A binder to Replication factor A protein 3 from Sistotremastrum faces a chemically mixed site. Hydrophobic side chains, many of them on helices, lie among charged and polar ones, so the binder must cover the former without denying the latter water or hydrogen-bond partners. All structures and binding effects described here are computed, and none is measured.

The target sequence is: MAQIEDVRINGKMMGEYVGKIARMVGKVNRVVDRSAVFTTSDGMTISVTLLPDAKITDTIVEFVGQVVNDTTLKMLAVYNMGDDEDLLSVVDQTVELIHKPQFSNMFY

The starting binder is a nanobody: EVQLQASGGGFVQPGGSLRLSCAASGASGRPLMMGWFRQAPGKEREFVSAILPVLGPGHYYADSVKGRFTISRDNSKNTVYLQMNSLRAEDTATYYCAWTFAVSSYDRETYWGQGTQVTVSS

Numbering runs sequentially along each chain, not by an antibody scheme. The binder meets the target with its three variable loops, CDR1, CDR2 and CDR3, and part of its framework. Each candidate is made from, and compared with, the best design so far, called the parent.

## Candidate 1: D107P

Binder Asp107, in CDR3, only grazes target Gln93. The prediction places D107P above the parent, and it becomes the new parent.

Pro107 has no lasting target contact. Binder Ser104 and Ser105 lose their backbone hydrogen bonds to Gln93, and binder Met33 leaves target Leu97. These losses do not explain the gain, though proline may favor a useful loop shape.

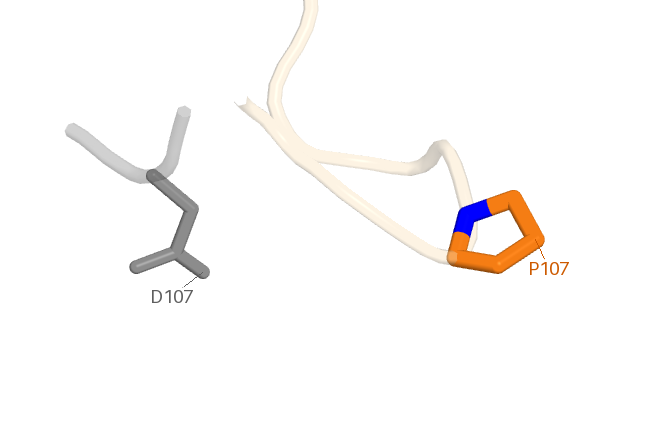
D107P, with the old binder laid onto the new pose and no target residue near enough to draw; close-ups show old side chains in gray, new ones in orange and target residues in blue. These views use one predicted model apiece and draw its polar contacts as dashes; the text counts only contacts that most of the models share.

## Candidate 2: L55G

Binder Leu55, in CDR2, packs against target Arg8, Val91 and Thr94. L55G is expected to weaken binding greatly.

No reliable complex emerges. Glycine removes the side chain and loosens the backbone, probably leaving this patch uncovered.

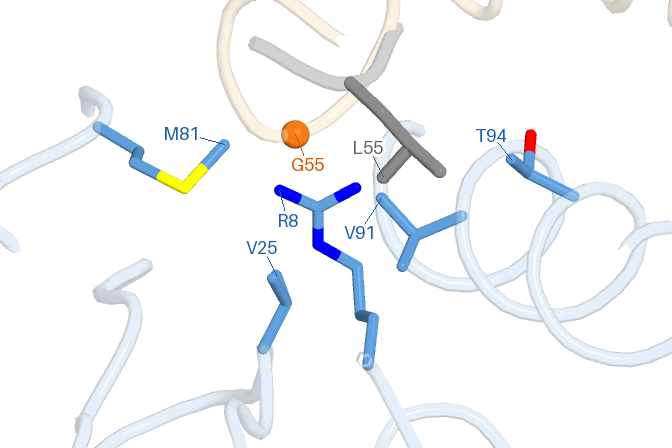
L55G near target Arg8, Val91 and Thr94.

## Candidate 3: L52R+P57K

In CDR2, binder Leu52 rests on target Thr94, Ile98 and Phe107, while Pro57 brushes target Glu5 and Arg8. Together, the edits sharply weaken predicted binding.

The binder's placement becomes uncertain. Arginine may bring charge into a nonpolar patch, and lysine may repel Arg8, but the two effects cannot be separated here.

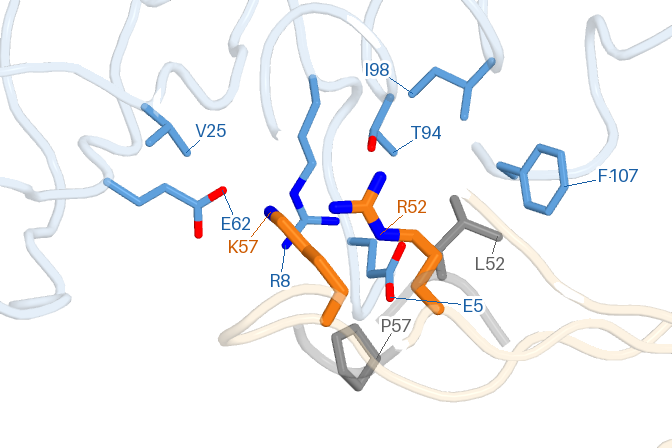
L52R+P57K laid onto the parent's pose, with target Glu5, Arg8, Thr94, Ile98 and Phe107.

## Candidate 4: T100P

Binder Thr100, in CDR3, packs against target Leu97. The model suggests that T100P leaves affinity far lower than before.

It finds no dependable binding arrangement. Proline lacks a backbone NH and restricts the chain, which may distort the base of the loop.

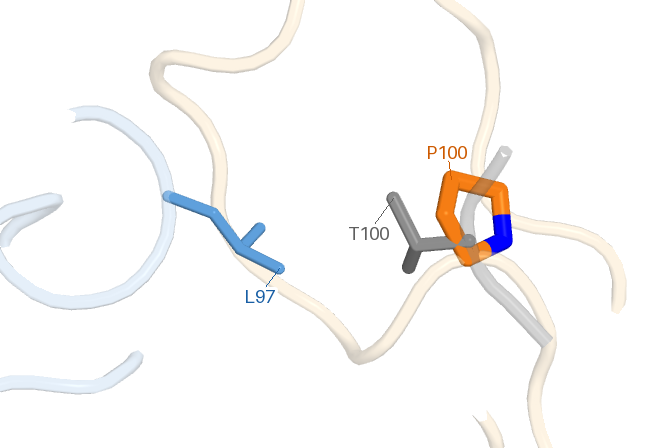
T100P laid onto the parent's pose, beside target Leu97.

## Candidate 5: L32Y

Binder Leu32, in CDR1, lies against target Gln93. As a variant of the parent, L32Y is predicted to be a much weaker binder.

Its contacts cannot be assigned with confidence. A rigid aromatic ring may be too bulky for the space beside the helix.

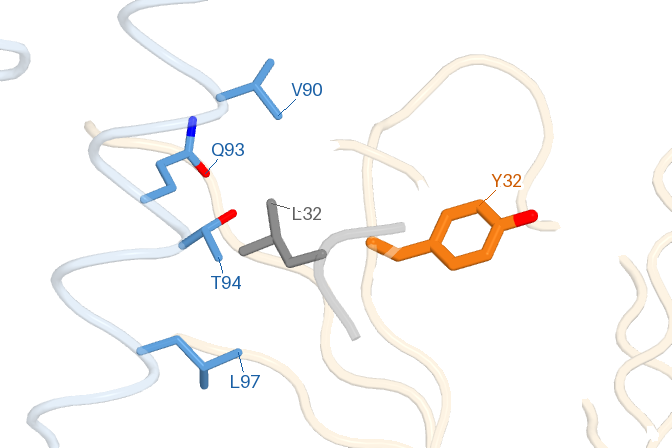
L32Y laid onto the parent's pose, with target Val90, Gln93, Thr94 and Leu97.

## Candidate 6: L32E

Glutamate now replaces the same binder leucine against target Gln93. In the L32E variant, the modelled hold on the target is far weaker.

No trustworthy pose results. Although Gln93 is polar, target Val90 and Leu97 are close, and a carboxylate here would probably shed water without gaining a countercharge.

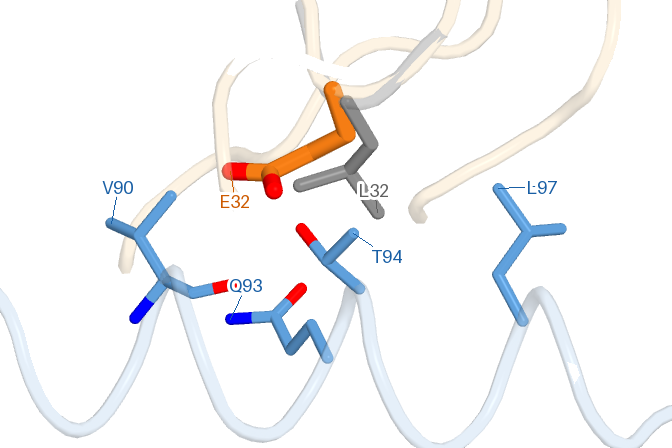
L32E laid onto the parent's pose, with target Val90, Gln93, Thr94 and Leu97.

## Candidate 7: L52Y

This edit puts an aromatic ring where binder Leu52 meets target Thr94, Ile98 and Phe107. The calculation places L52Y far below the parent.

The complex is poorly defined. Tyrosine keeps much of leucine's hydrophobic character, so its size or its hydroxyl is the likely difficulty.

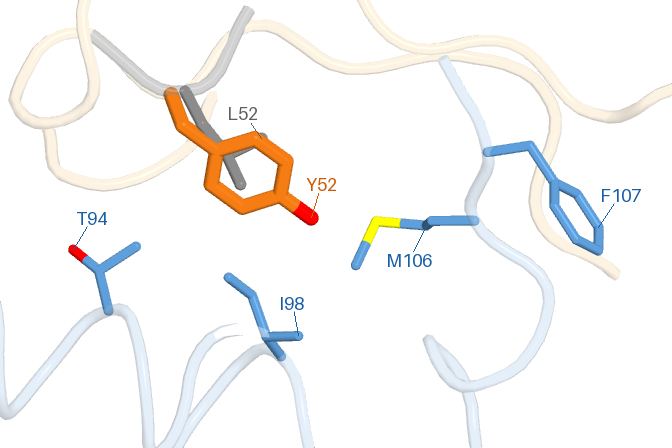
L52Y among target Thr94, Ile98, Met106 and Phe107.

## Candidate 8: L55N

Asparagine replaces binder Leu55, which touches target Arg8, Val91 and Thr94. L55N is expected to weaken binding severely.

The model cannot settle on a pose. Asparagine has roughly leucine's outline but is polar. Taken with the glycine result, this suggests that the patch needs nonpolar bulk.

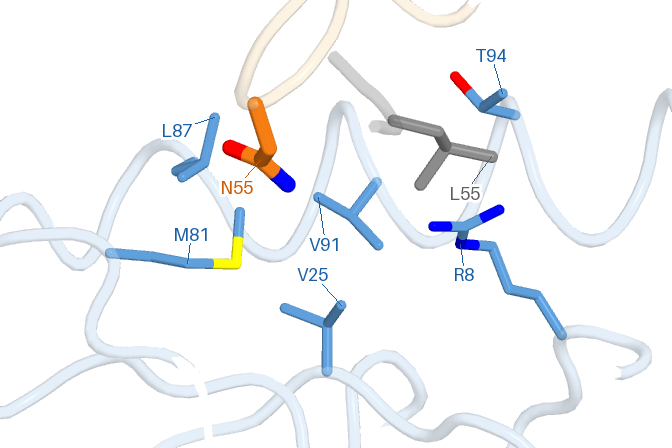
L55N laid onto the parent's pose, with target Arg8, Val91 and Thr94.

## Candidate 9: L52I+V54E

Binder Leu52 contacts target Thr94, Ile98 and Phe107, and nearby Val54 covers target Val90 and Val91. This pair of CDR2 edits greatly weakens predicted binding.

Neither new side chain can be placed reliably. Glutamate seems a poor match for two valines, but isoleucine also changes the packing, and this candidate cannot apportion the loss.

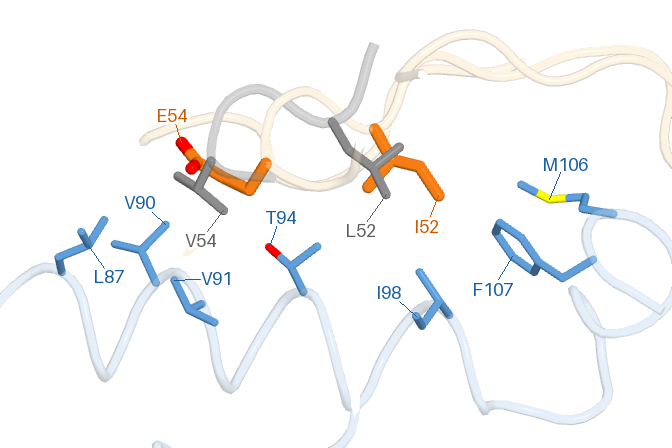
L52I+V54E with target Val90, Val91, Thr94, Ile98 and Phe107.

## Candidate 10: L32I

Binder Leu32, against target Gln93, is exchanged for its isomer. The model suggests that L32I leaves affinity about where it was, so the parent stays.

Ile32 keeps Gln93 and reaches target Leu97, which binder Met33 also regains. The extra contacts bring no clear benefit. Compared with tyrosine and glutamate, isoleucine probably suits the position because it is both compact and nonpolar.

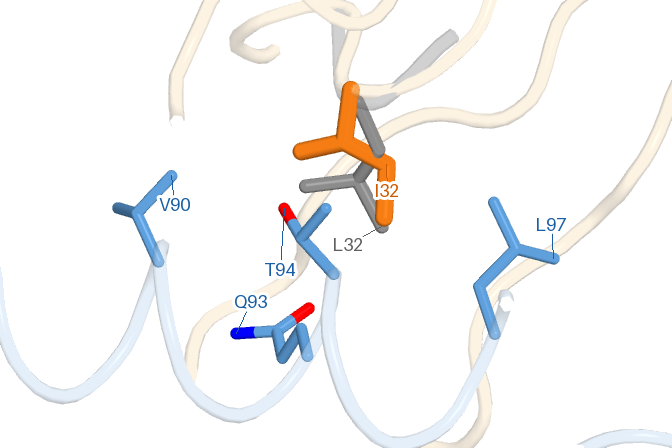
L32I with target Val90, Gln93, Thr94 and Leu97.

## Candidate 11: R30K+L55N

Binder Arg30, in CDR1, lightly touches target Leu87 and Val90, while Leu55 packs on target Arg8, Val91 and Thr94. The double variant is predicted to be a far weaker binder.

No credible complex forms in the model. L55N alone has a similar effect on this parent, so lysine offers no rescue, and its own contribution is unknown.

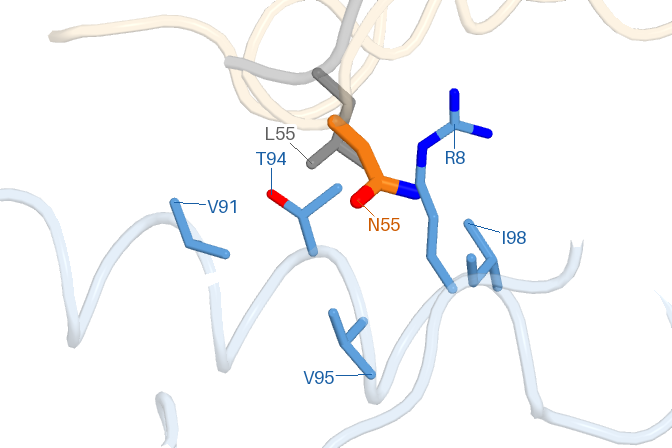
The L55N edit with target Arg8, Val91, Thr94, Val95 and Ile98.

## Candidate 12: G56Y

Binder Gly56, in CDR2, makes a backbone hydrogen bond to target Arg8. In the G56Y variant, the modelled hold on the target is stronger, and this design becomes the parent.

Tyr56 keeps the bond, and binder Pro57 gains its own backbone hydrogen bond to Arg8. The ring has no evident packing partner on the target. Replacing flexible glycine may instead steady the loop so that its backbone faces the arginine.

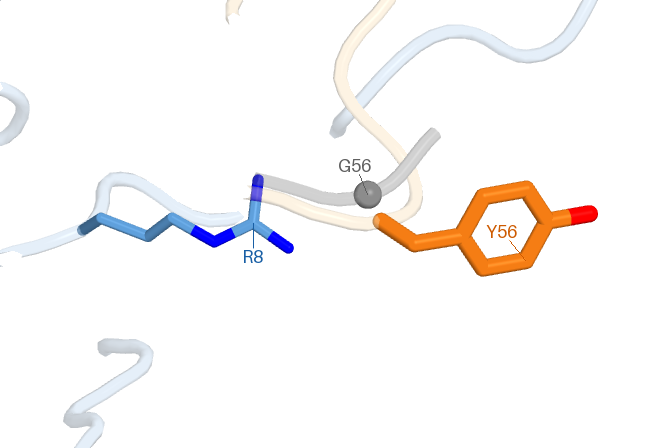
G56Y beside target Arg8.

## Candidate 13: L32E

Glutamate is tried in the new parent, where binder Leu32 still packs on target Gln93. The prediction places L32E far below that parent.

Again the pose is unresolved. The change in CDR2 apparently cannot offset the likely cost of burying a charge in CDR1.

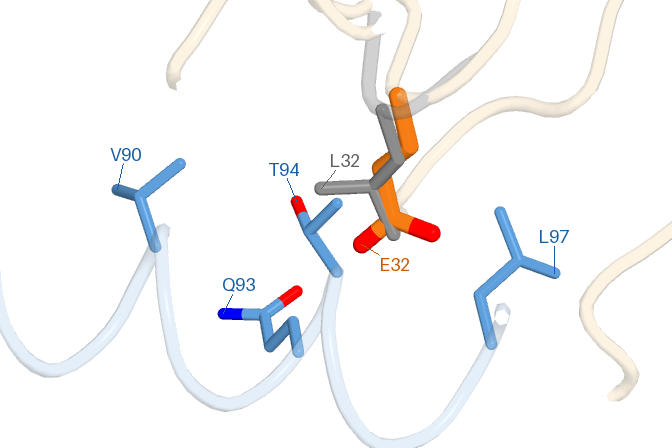
L32E with target Val90, Gln93, Thr94 and Leu97.

## Candidate 14: L52I

Isoleucine alone now replaces binder Leu52 against target Thr94, Ile98 and Phe107. L52I is expected to weaken binding greatly.

Ile52 retains Thr94 and Phe107 but loses Ile98, and binder Pro57 loses its hydrogen bond to target Arg8. Isoleucine branches nearer the backbone, which may shorten its reach and shift the loop. This edit could therefore account for the result of candidate 9, leaving the effect of V54E uncertain.

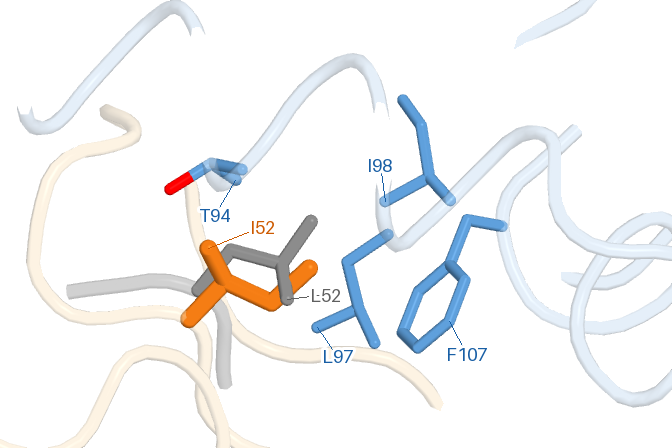
L52I with target Thr94, Leu97, Ile98 and Phe107.

## Candidate 15: Y106T+R108F

In CDR3, binder Tyr106 has no persistent target contact, and Arg108 sits near the like charge of target Lys100. Together, the edits strengthen predicted binding, and both pass into the new parent.

Thr106 remains without a steady partner, whereas Phe108 packs against target Gln93, Glu96, Leu97 and Lys100. Binder Ala102 also comes to rest on Gln93. Trading repulsion for packing is a plausible explanation, although neither edit is tested alone.

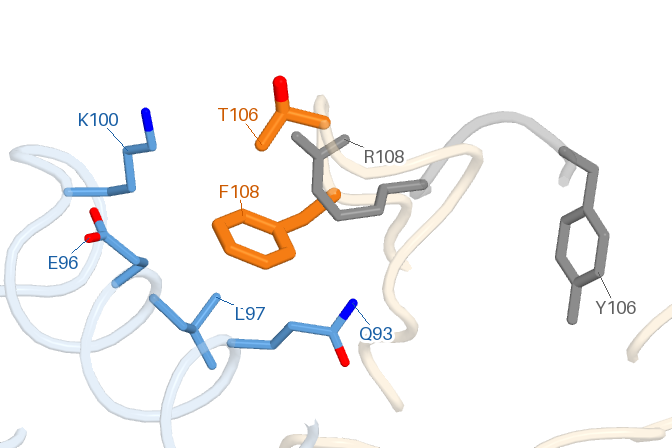
Y106T+R108F with target Gln93, Glu96, Leu97 and Lys100.

## Candidate 16: Y56E+T100S

Binder Tyr56 bonds through its backbone to target Arg8, and Thr100 now only skims target Leu97 and Phe103. The model suggests that the pair leaves affinity roughly where it was, and neither edit is kept.

Glu56 preserves the backbone bond, and Ser100 makes the same light contacts. Elsewhere, binder Arg30 gains target Val90, Met33 trades target Phe107 for Leu97, Phe108 trades Glu96 for Phe103, and Ala102 leaves Gln93. Unless the edits offset each other, position 56 seems not to require an aromatic ring.

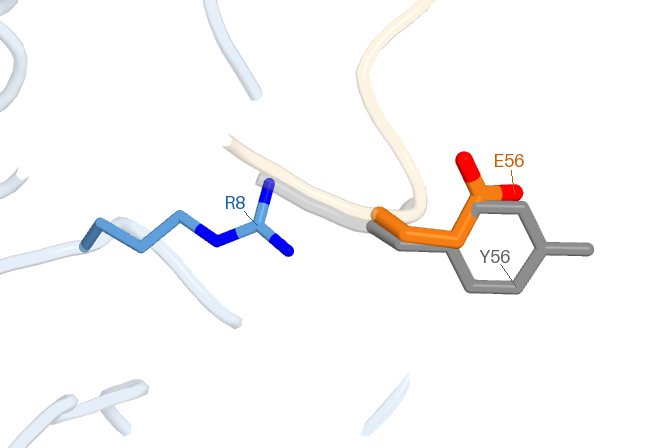
The Y56E edit beside target Arg8.

## Candidate 17: L52K

Lysine replaces binder Leu52 against target Thr94, Ile98 and Phe107. As a variant of the parent, L52K is predicted to be a much weaker binder.

It yields no well-defined complex. Lysine's charged tip probably suits this nonpolar patch poorly, and the earlier replacements suggest that leucine's shape matters too.

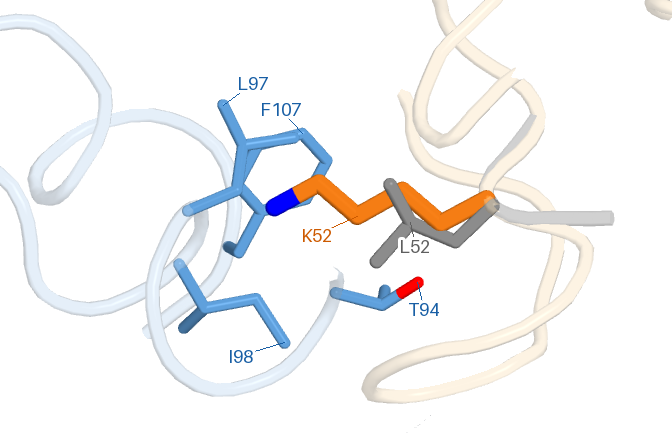
L52K laid onto the parent's pose, with target Thr94, Leu97, Ile98 and Phe107.

## What the target favors

The best design is candidate 15, carrying G56Y+Y106T+D107P+R108F. It is predicted to bind far better than the starting nanobody, with a confidently modelled interface.

Its sequence is: EVQLQASGGGFVQPGGSLRLSCAASGASGRPLMMGWFRQAPGKEREFVSAILPVLYPGHYYADSVKGRFTISRDNSKNTVYLQMNSLRAEDTATYYCAWTFAVSSTPFETYWGQGTQVTVSS

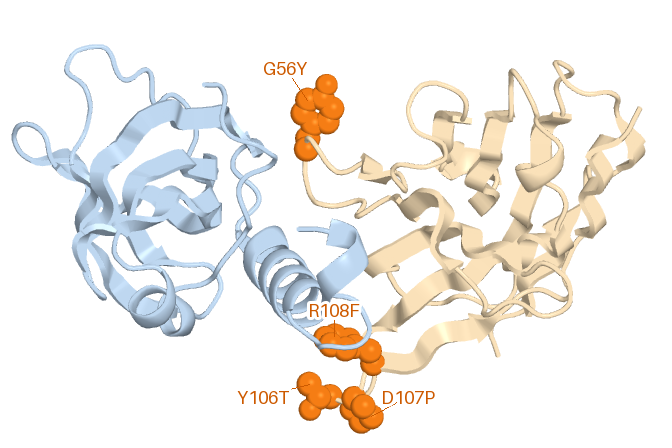
The final complex, with the target in pale blue, the binder in pale orange and side chains that differ from the start as orange spheres.

The predictions favor a closely fitted aliphatic core in CDR2. Binder Leu52 covers target Thr94, Ile98 and Phe107, and even isoleucine is a poor substitute. Binder Leu55 supplies nonpolar bulk against Arg8, Val91 and Thr94, while Val54 covers Leu87, Val90 and Val91. In CDR1, position 32 takes leucine or isoleucine against target Gln93.

Around this core, the models favor backbone hydrogen bonds from binder positions 56 and 57 to target Arg8, with tyrosine preferred to glycine at 56. Binder Tyr60 also bonds to Arg8, and Met33, Phe37, Phe47 and Ala50 together cover target Phe103, Met106 and Phe107, although none of these binder residues is varied. In CDR3, the favored combination is Thr106, Pro107 and Phe108, with a neutral ring replacing the positive charge near target Lys100.

The predictions argue against charged or bulky aromatic side chains at binder positions 32 and 52, glycine or asparagine at 55, and proline at 100.